Side-chain swaps in a minibinder against a DUF2634 domain-containing protein

The target was a DUF2634 domain-containing protein from Myxococcota, possibly a single domain of it.

Target sequence: MSDSLGTDLKVEFFANGGADIAWGSGGPVTTTGLATLEQALILRLIISRGDLEELGHPRYGSQVKELIGEPLDRQNLELLRRYARQALKEDPRVEEVSSIVVRPRRSPPGVVELEATVVASTGDTLSLGVSVDLG

Starting binder sequence: MTLEERLIEIQKRFRKEFRENSPKMSEEEKLELVKKYQDEFKKKVEEYGKEKDPNVIHLAAKFYVIIMHELGEPIN

A model of the two together, with the target as the first chain:
């Protein structure tokens, strides 16, 4: 059945850094509900803000790429948190960003684990995690 | 050319070919074109080897959205 959070083509991410439409035996696979919102929020975190301007979506994405190569000090971790919040809030299905926690890894260095919790327009709570390689 | 530049070129070629031919393509043909270019993108990434490139995931995600846009799927 149709879901109020929508239906999208499922994206698959690969270890080499690629991302593809997921293919099933009968063609592209779709995802629905909270899984669709989770996927969209991950995309908003990794797509660079401005990159979709030619498609009519100038504010889609994040400024997270601006931290690539920067030291992972307190100031830059706070910027990371702020950039992530801004990107997530742009999704009209996000009612609230309840928390964002960033945890830099010691090994490998330059990777930050980001965990976000949002309240969807349906009232459901969604938690998502993404590893951000900042160099 | 850098890997980034090569991946952007693949995206531009996809958009051009899709737009020029989409009025004449069946849905099956459209999906075949999408798969052709996804395979080309993936192959190009593999050709650059195992060295990390933090820009690849950003470009891959952008290409996914470009594909959805051309197929008429919502961008969310």
């Amino acid at each position: 059945m149709s879901d109020s959070l929508g239906t999208d083509l499922k994206v698959e991410f690969f270890a080499n850094g690629g991302a593809d439409i997921a293919w099933g035996s009968g063609g592209p696979v779709t995802t629905t509900g909270l899984a669709t919102l989770e996927q969209a929020l991950i995309l908003r975190l990794i797509i660079s803000r401005g990159d979709l301007e030619e498609l009519g979506h100038p504010r889609y994405g994040s400024q997270v790429k601006e931290l690539i190569g920067e030291p992972l000090d307190r100031q830059n971790l706070e910027l990371l948190r702020r950039y992530a919040r801004q990107a997530l809030k742009e999704d009209p299905r996000v009612e609230e960003v309840s928390s964002i926690v960033v945890r830099p890894r010691r090994s490998p260095p330059g990777v930050v684990e980001l965990e976000a919790t949002v309240v969807a327009s349906t009232g459901d709570t969604l938690s998502l995690g993404v590893s951000v390689d900042l160099g | 050319m850098t890997l980034e530049e090569r991946l952007i070129e693949i995206q531009k070629r996809f958009r051009k070919e899709f737009r020029e031919n989409s009025p004449k393509m069946s849905e099956e043909e459209k999906l075949e074109l999408v798969k052709k270019y996804q395979d080309e993108f993936k192959k190009k990434v593999e050709e650059y080897g195992k060295e990390k490139d933090p820009n690849v995931i950003h470009l891959a995600a952008k290409f996914y959205v470009i594909i959805m846009h051309e197929l008429g799927e919502p961008i969310n």

All structures and effects on binding described here were computed, not measured.

The first variant, K52D, left predicted binding essentially unchanged from the starting design, which served as the initial baseline. Lys52, in a binder loop, had only grazed the target's Asp133, and the aspartate found no lasting partner. Some nearby contacts shifted, but reversing the charge of so loosely engaged a residue seemed to matter little. The swap was not kept.

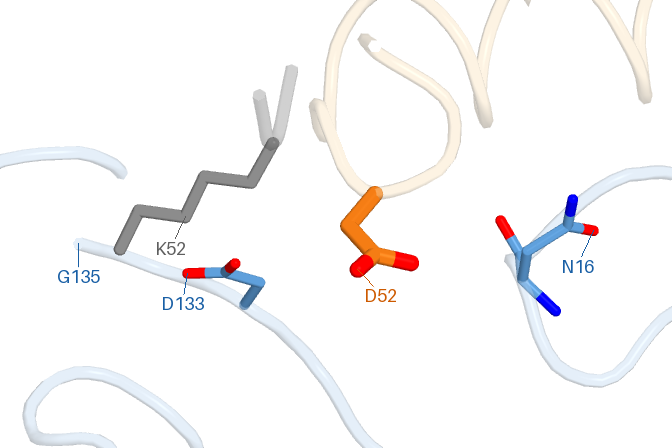
K52D near target Asn16, Asp133 and Gly135, with the old side chain in gray, the new one in orange and target residues in blue. Throughout, dashed lines are the polar contacts of just the one model drawn; the text follows the consensus of the predictions, so the two can differ.

I66M, in the binder's third helix, also made no appreciable difference to the prediction. Isoleucine had brushed the target's Leu55, and methionine reached Glu54 and Leu55 just as lightly. Ile66 was retained.

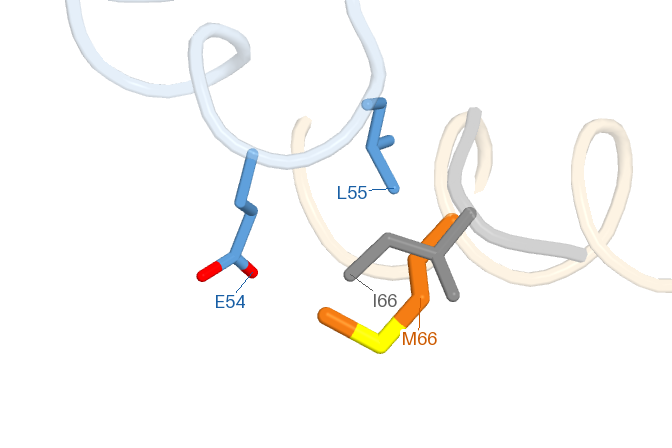
I66M beside target Glu54 and Leu55.

One position earlier in that helix, V65M improved predicted binding. Valine had rested against the target's Ile47 and Leu52; methionine kept both and extended to Leu43 and Tyr60. Its longer, flexible side chain probably filled this hydrophobic patch more completely. Binder Lys62 also gained a salt bridge to target Glu54. This variant became the baseline.

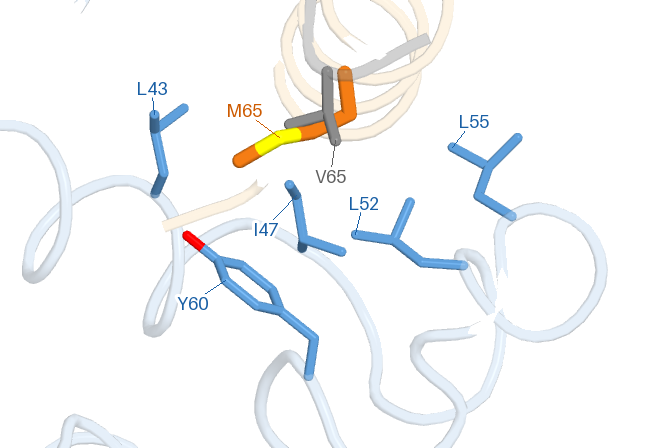
V65M among target Leu43, Ile47, Leu52, Leu55 and Tyr60.

A61Q came out behind in the prediction and was discarded. Ala61, also in the third helix, had sat against the target's Ile46 and Ile47. Glutamine kept Ile46 and hydrogen-bonded to the backbone of target Gly17, but lost Ile47, while binder Val56 came away from Gly17. The new bond apparently did not make up for disturbing a close fit.

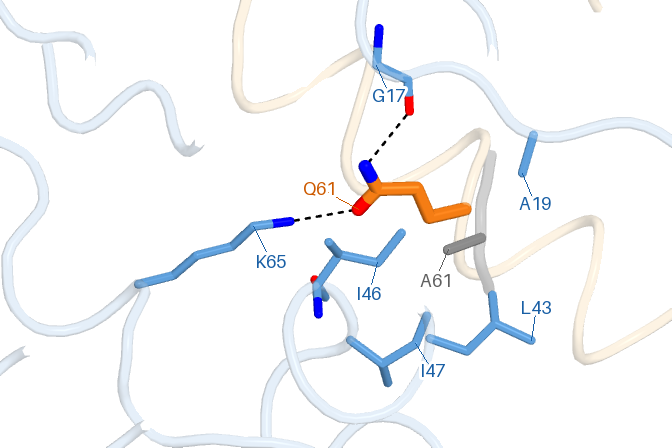
A61Q with target Gly17, Ala19, Leu43, Ile46, Ile47 and Lys65.

Predicted binding was reduced by P74E, so Pro74 stayed. This proline, in the binder's C-terminal loop, had made only marginal contact with target Asp8, and glutamate made none that persisted. The binder shifted on the target, losing packing against the target's Asn16, Gly17 and Asp20. Direct contacts at position 74 did not explain this, although a looser loop or repulsion from Asp8 could have contributed.

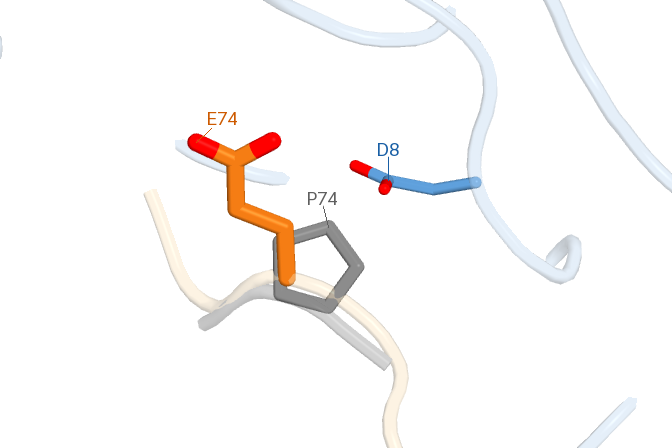
P74E near target Asp8.

With V56I, the prediction was about level with the baseline. Both residues lay against target Gly17 from the early part of the third helix, so the added carbon found no new partner. The salt bridge from binder Lys62 to target Glu54 disappeared without evident cost. The swap was not adopted.

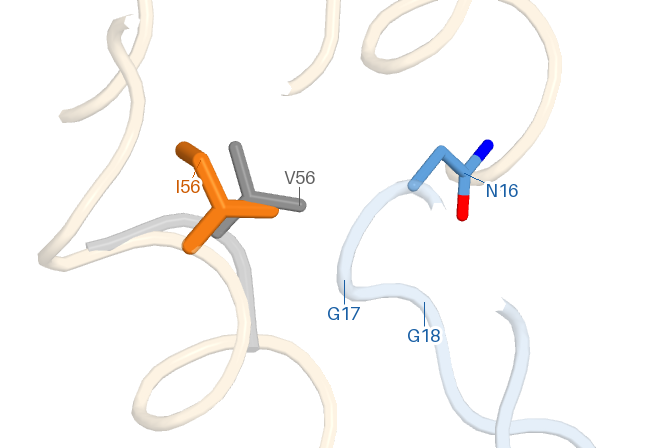
V56I alongside target Asn16, Gly17 and Gly18.

R15Q likewise left predicted binding unchanged and was set aside. Arg15, in the binder's first helix, had formed a salt bridge with target Glu54, whereas glutamine had no stable contact. That ion pair probably contributed little, as is common when charged groups can be solvated by water instead.

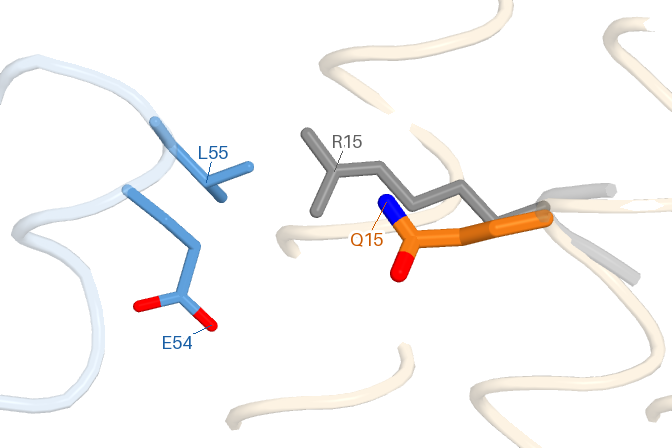
R15Q opposite target Glu54 and Leu55.

A61L was expected to hurt binding. Leucine touched the target's Ala19 and Ile46 but gave up alanine's contact with Ile47, and binder Val56 again lost target Gly17. Since a hydrophobic replacement fared poorly just as polar glutamine had, size was the likelier problem. Ala61 remained in place.

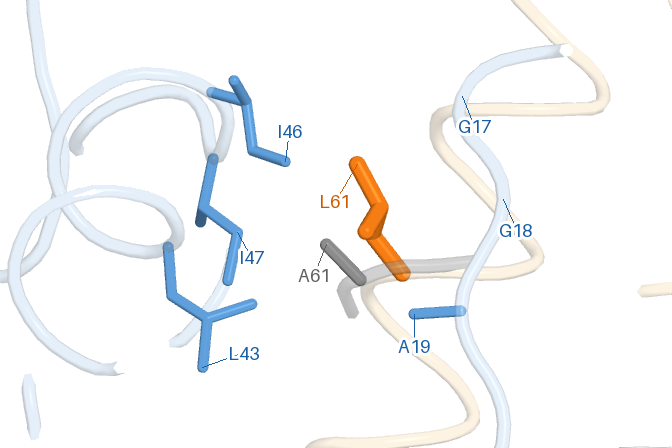
A61L with target Gly17, Gly18, Ala19, Leu43, Ile46 and Ile47.

The P54F variant came out ahead in the prediction. In the baseline, Pro54 at the start of the third helix had packed against target Asp133. Phenylalanine reached the target's Ile46, Val64, Lys65, Ile68, Val132 and Leu134, and formed a backbone-to-backbone hydrogen bond with Asp133. Binder Glu51 and Lys52 also engaged target Ala15, although several other contacts loosened. The ring probably helped by covering nonpolar surface beyond proline's reach, and the swap also freed a backbone NH, which proline lacks. It was carried forward in the new baseline.

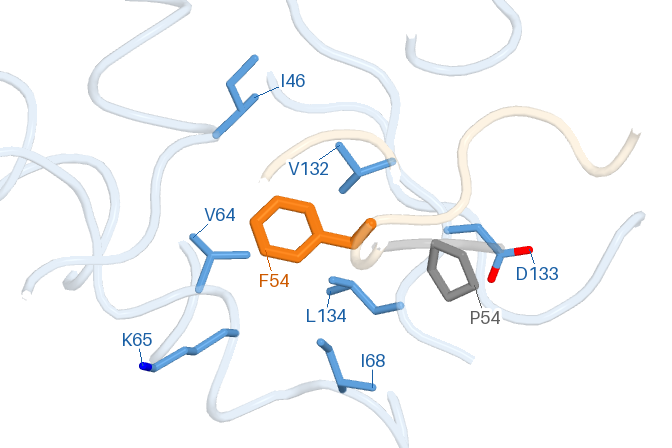
P54F among target Ile46, Val64, Lys65, Ile68, Val132, Asp133 and Leu134.

I66L had no clear effect on predicted binding and was not kept. Leucine, like the isoleucine it replaced, merely skimmed target Leu55. Together with the methionine result, this suggested a peripheral position that tolerated different hydrophobic shapes.

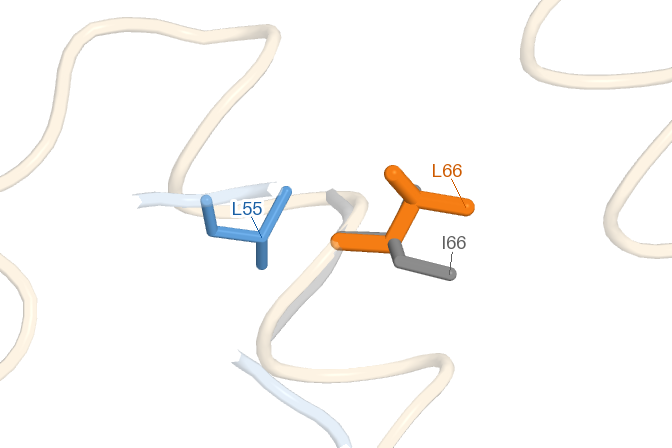
I66L beside target Leu55.

K52E reduced predicted binding. In this baseline, binder Lys52 made backbone hydrogen bonds with the target's Ala15 and Asp133 and lay against Ser131 and Val132. Glutamate traded these for a salt bridge with target Arg105, and binder Phe54 lost its backbone bond to Asp133 and its contact with Leu134. An acidic residue had been harmless here earlier, when the loop was hardly engaged, so the cost plausibly came from disrupting the arrangement that accompanied Phe54. Lys52 was retained.

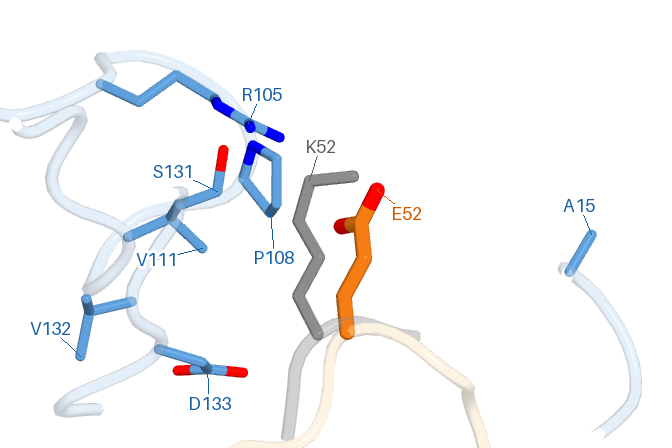
K52E with target Ala15, Arg105, Pro108, Val111, Ser131, Val132 and Asp133.

The double swap K50A/K62V fell behind the baseline in the prediction and was dropped. Binder Lys50, in the loop before the third helix, had formed a salt bridge with target Asp133, and Lys62 had packed on target Asp51 and hydrogen-bonded to its backbone. The variant adopted a different pose, with Ala50 making no consistent contact and Val62 meeting target Ile21. The lysines may have helped orient the binder against these acidic residues, but their separate roles could not be resolved.

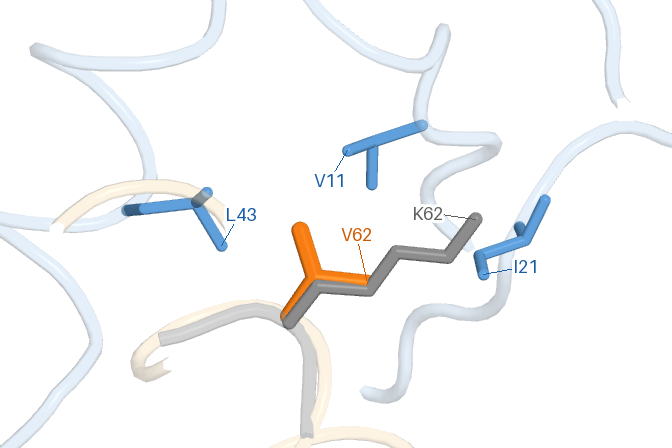
K62V near target Val11, Ile21 and Leu43, with the old binder superimposed on the new pose.

H58Q/E73F was expected to help binding. His58, in the third helix, had hydrogen-bonded to target Asp51; glutamine instead packed on the target's Ile46 and hydrogen-bonded to its backbone and to Ser48. In the C-terminal loop, Glu73 had touched target Leu9, and phenylalanine covered both Asp8 and Leu9. Binder Tyr64 also gained a hydrogen bond to target Gln39, while binder Glu51 and Lys52 lost contacts with Ala15. A well-placed amide and the replacement of a negative charge near Asp8 by a ring were both plausible benefits, but neither swap was tested alone. Both entered the baseline.

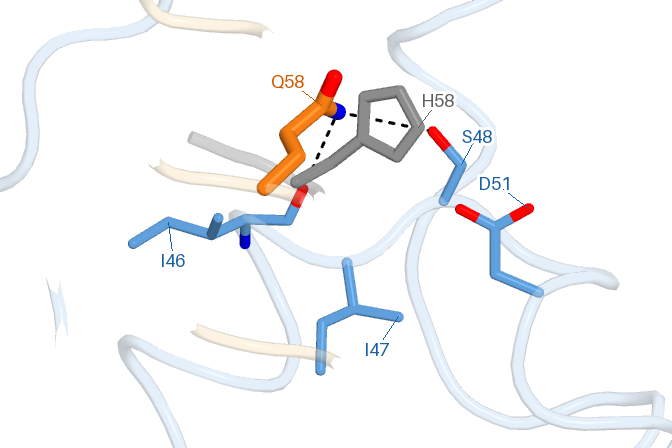
H58Q with target Ile46, Ile47, Ser48 and Asp51.

Predicted binding declined with R15Q/A61E, which was not taken further. Gln15 gave up arginine's salt bridge to target Glu54 and only grazed Leu55. Glu61 packed on the target's Gly18 and Ile46, hydrogen-bonded to the Gly18 backbone and paired with Lys65, yet lost alanine's contact with Ile47. Binder Gln58 also lost its bond to the Ile46 backbone. Because R15Q alone had been neutral on an earlier baseline, crowding at position 61 was the more likely cause.

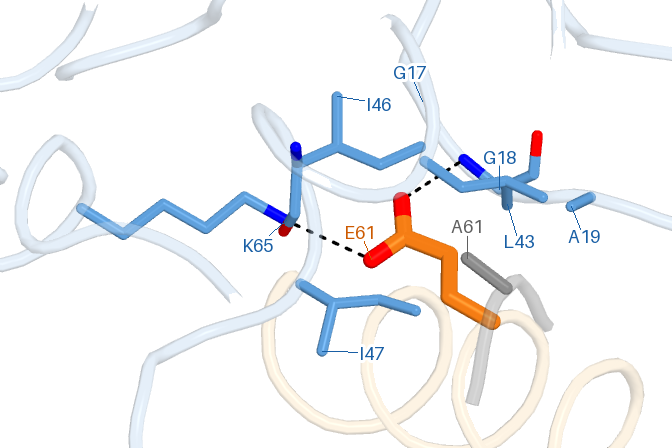
A61E with target Gly17, Gly18, Ala19, Leu43, Ile46, Ile47 and Lys65.

L31N/I75Y also came out behind in the prediction. In the binder's second helix, Leu31 had contacted target Pro28, whereas asparagine lay against Trp23. In the C-terminal loop, Ile75 had packed on the target's His57 and Tyr60; tyrosine kept only His57, and the adjacent binder Asn76 lost target Arg93. Either a more polar residue at 31 or a bulkier one at 75 could have been responsible. Neither swap was kept.

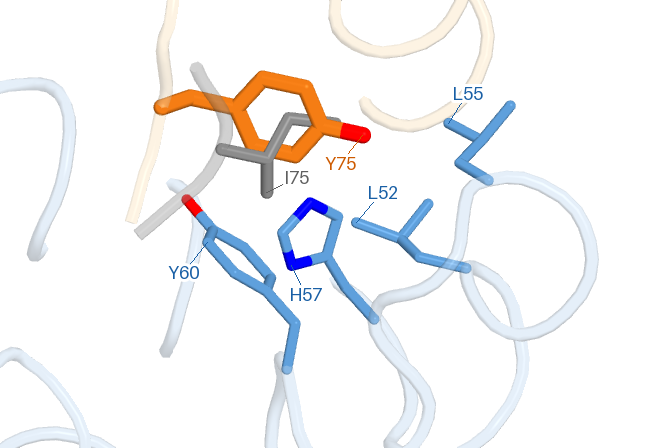
I75Y near target Leu52, Leu55, His57 and Tyr60.

F73Y left predicted binding about where it was. Both rings packed on the target's Asp8 and Leu9, and the added hydroxyl formed no new hydrogen bond, suggesting that the shared ring supplied the contact. The baseline kept Phe73.

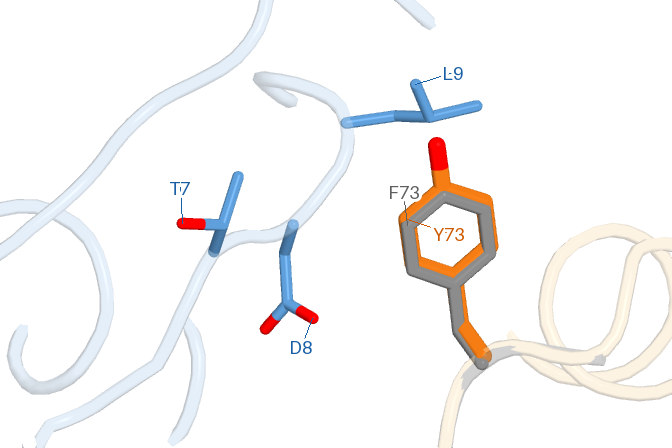
F73Y beside target Thr7, Asp8 and Leu9.

For F54H, the prediction was reduced binding, and the swap was discarded. Phenylalanine in this baseline lay against the target's Val132 and Asp133. Histidine touched Ile68 and Asp133 and hydrogen-bonded to the Asp133 backbone, but lost Val132, while binder Gln58 lost its bond to the backbone of target Ile46. The smaller, more polar ring seemed less suited to this largely nonpolar site.

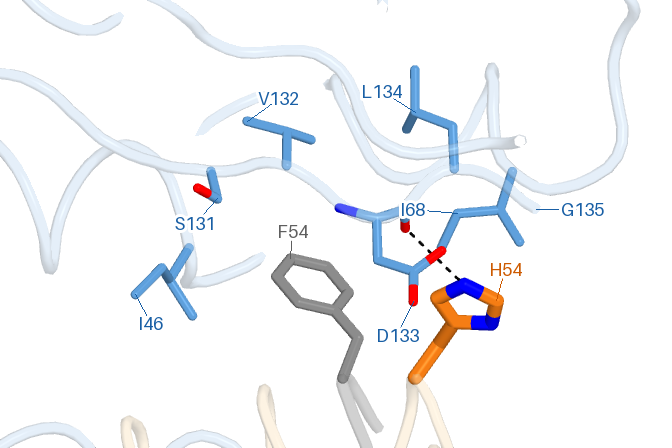
F54H with target Ile46, Ile68, Ser131, Val132, Asp133, Leu134 and Gly135.

E51D/F73Y neither helped nor hurt appreciably in the prediction. Binder loop residue Glu51 had been in faint contact with target Gly17, and aspartate settled against Asn16. Tyr73 again reproduced phenylalanine's contacts with the target's Asp8 and Leu9. As F73Y alone had been neutral, shortening the acidic side chain probably mattered little too. The baseline stood.

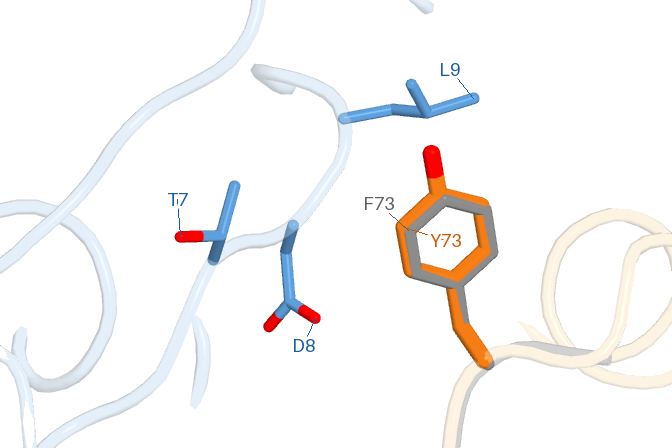
F73Y, from the E51D/F73Y variant, beside target Thr7, Asp8 and Leu9.

F54N/M65V lowered predicted binding and was not adopted. Asn54 kept target Asp133 but lost Val132, and Val65 kept the target's Ile47 and Leu52 but no longer reached Tyr60. The binder's Arg15 also lost its salt bridge to Glu54, and Gln58 its bond to the Ile46 backbone. Both swaps removed hydrophobic bulk where earlier single swaps had favored it, though their shares of the loss were not separated.

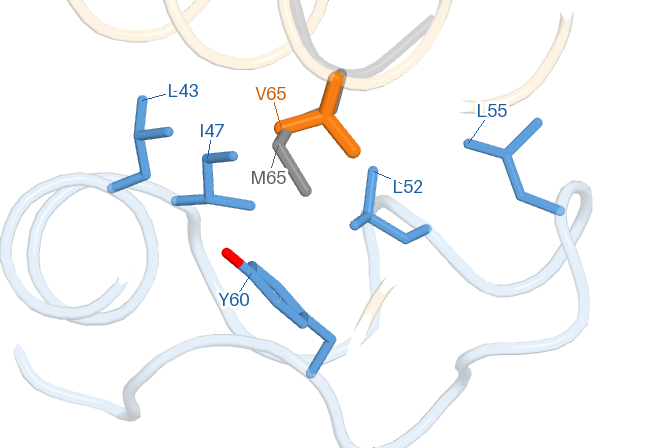
M65V among target Leu43, Ile47, Leu52, Leu55 and Tyr60.

The best design overall therefore carried P54F/H58Q/V65M/E73F. Its predicted binding was far better than that of the starting design, and its interface was modelled with confidence.

Final binder sequence: MTLEERLIEIQKRFRKEFRENSPKMSEEEKLELVKKYQDEFKKKVEEYGKEKDFNVIQLAAKFYMIIMHELGFPIN

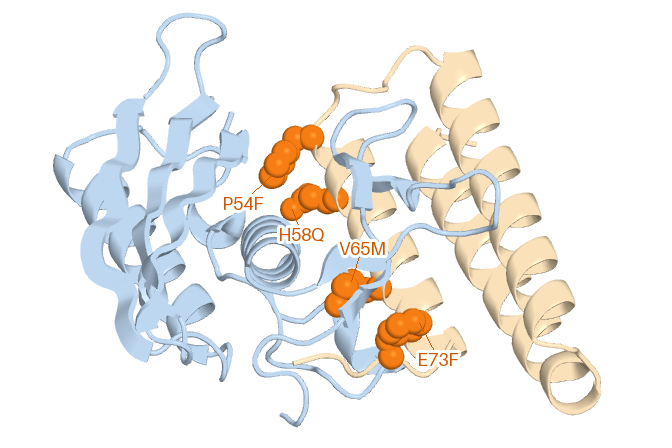
The final complex, with the target in pale blue, the binder in pale orange and the side chains that differ from the start as orange spheres.

For this target, the predictions favored a binder whose third helix carried most of the interface. The clearest preferences were a large hydrophobic ring at binder position 54, against target Val132 and Asp133; a small residue at 61, against Ile47; and a long, flexible hydrophobic side chain at 65, spanning Ile47, Leu52 and Tyr60. Glutamine at 58, bonded to target Ile46 and Ser48, and phenylalanine at 73, over Asp8 and Leu9, were favored as a pair, with tyrosine serving equally at 73. Binder Tyr64 made extensive contacts around target Leu9, Val11, Ile21, Gln39 and Leu43, and the second helix met target Asp20, Ile21 and Trp23, but the residues making these contacts in the final design were never varied. Binder positions 15, 56 and 66 tolerated the single swaps tried without gain.

The predictions argued against enlarging the binder's Ala61, placing a smaller polar residue at 54, and introducing glutamate at 74 or, with Phe54 present, at 52. They also disfavored removing Lys50 and Lys62 together, and replacing Leu31 and Ile75 together with asparagine and tyrosine. Extending hydrophobic side chains onto nonpolar target surface was favored where there was room, whereas a new hydrogen bond or salt bridge gained at the expense of existing packing generally was not.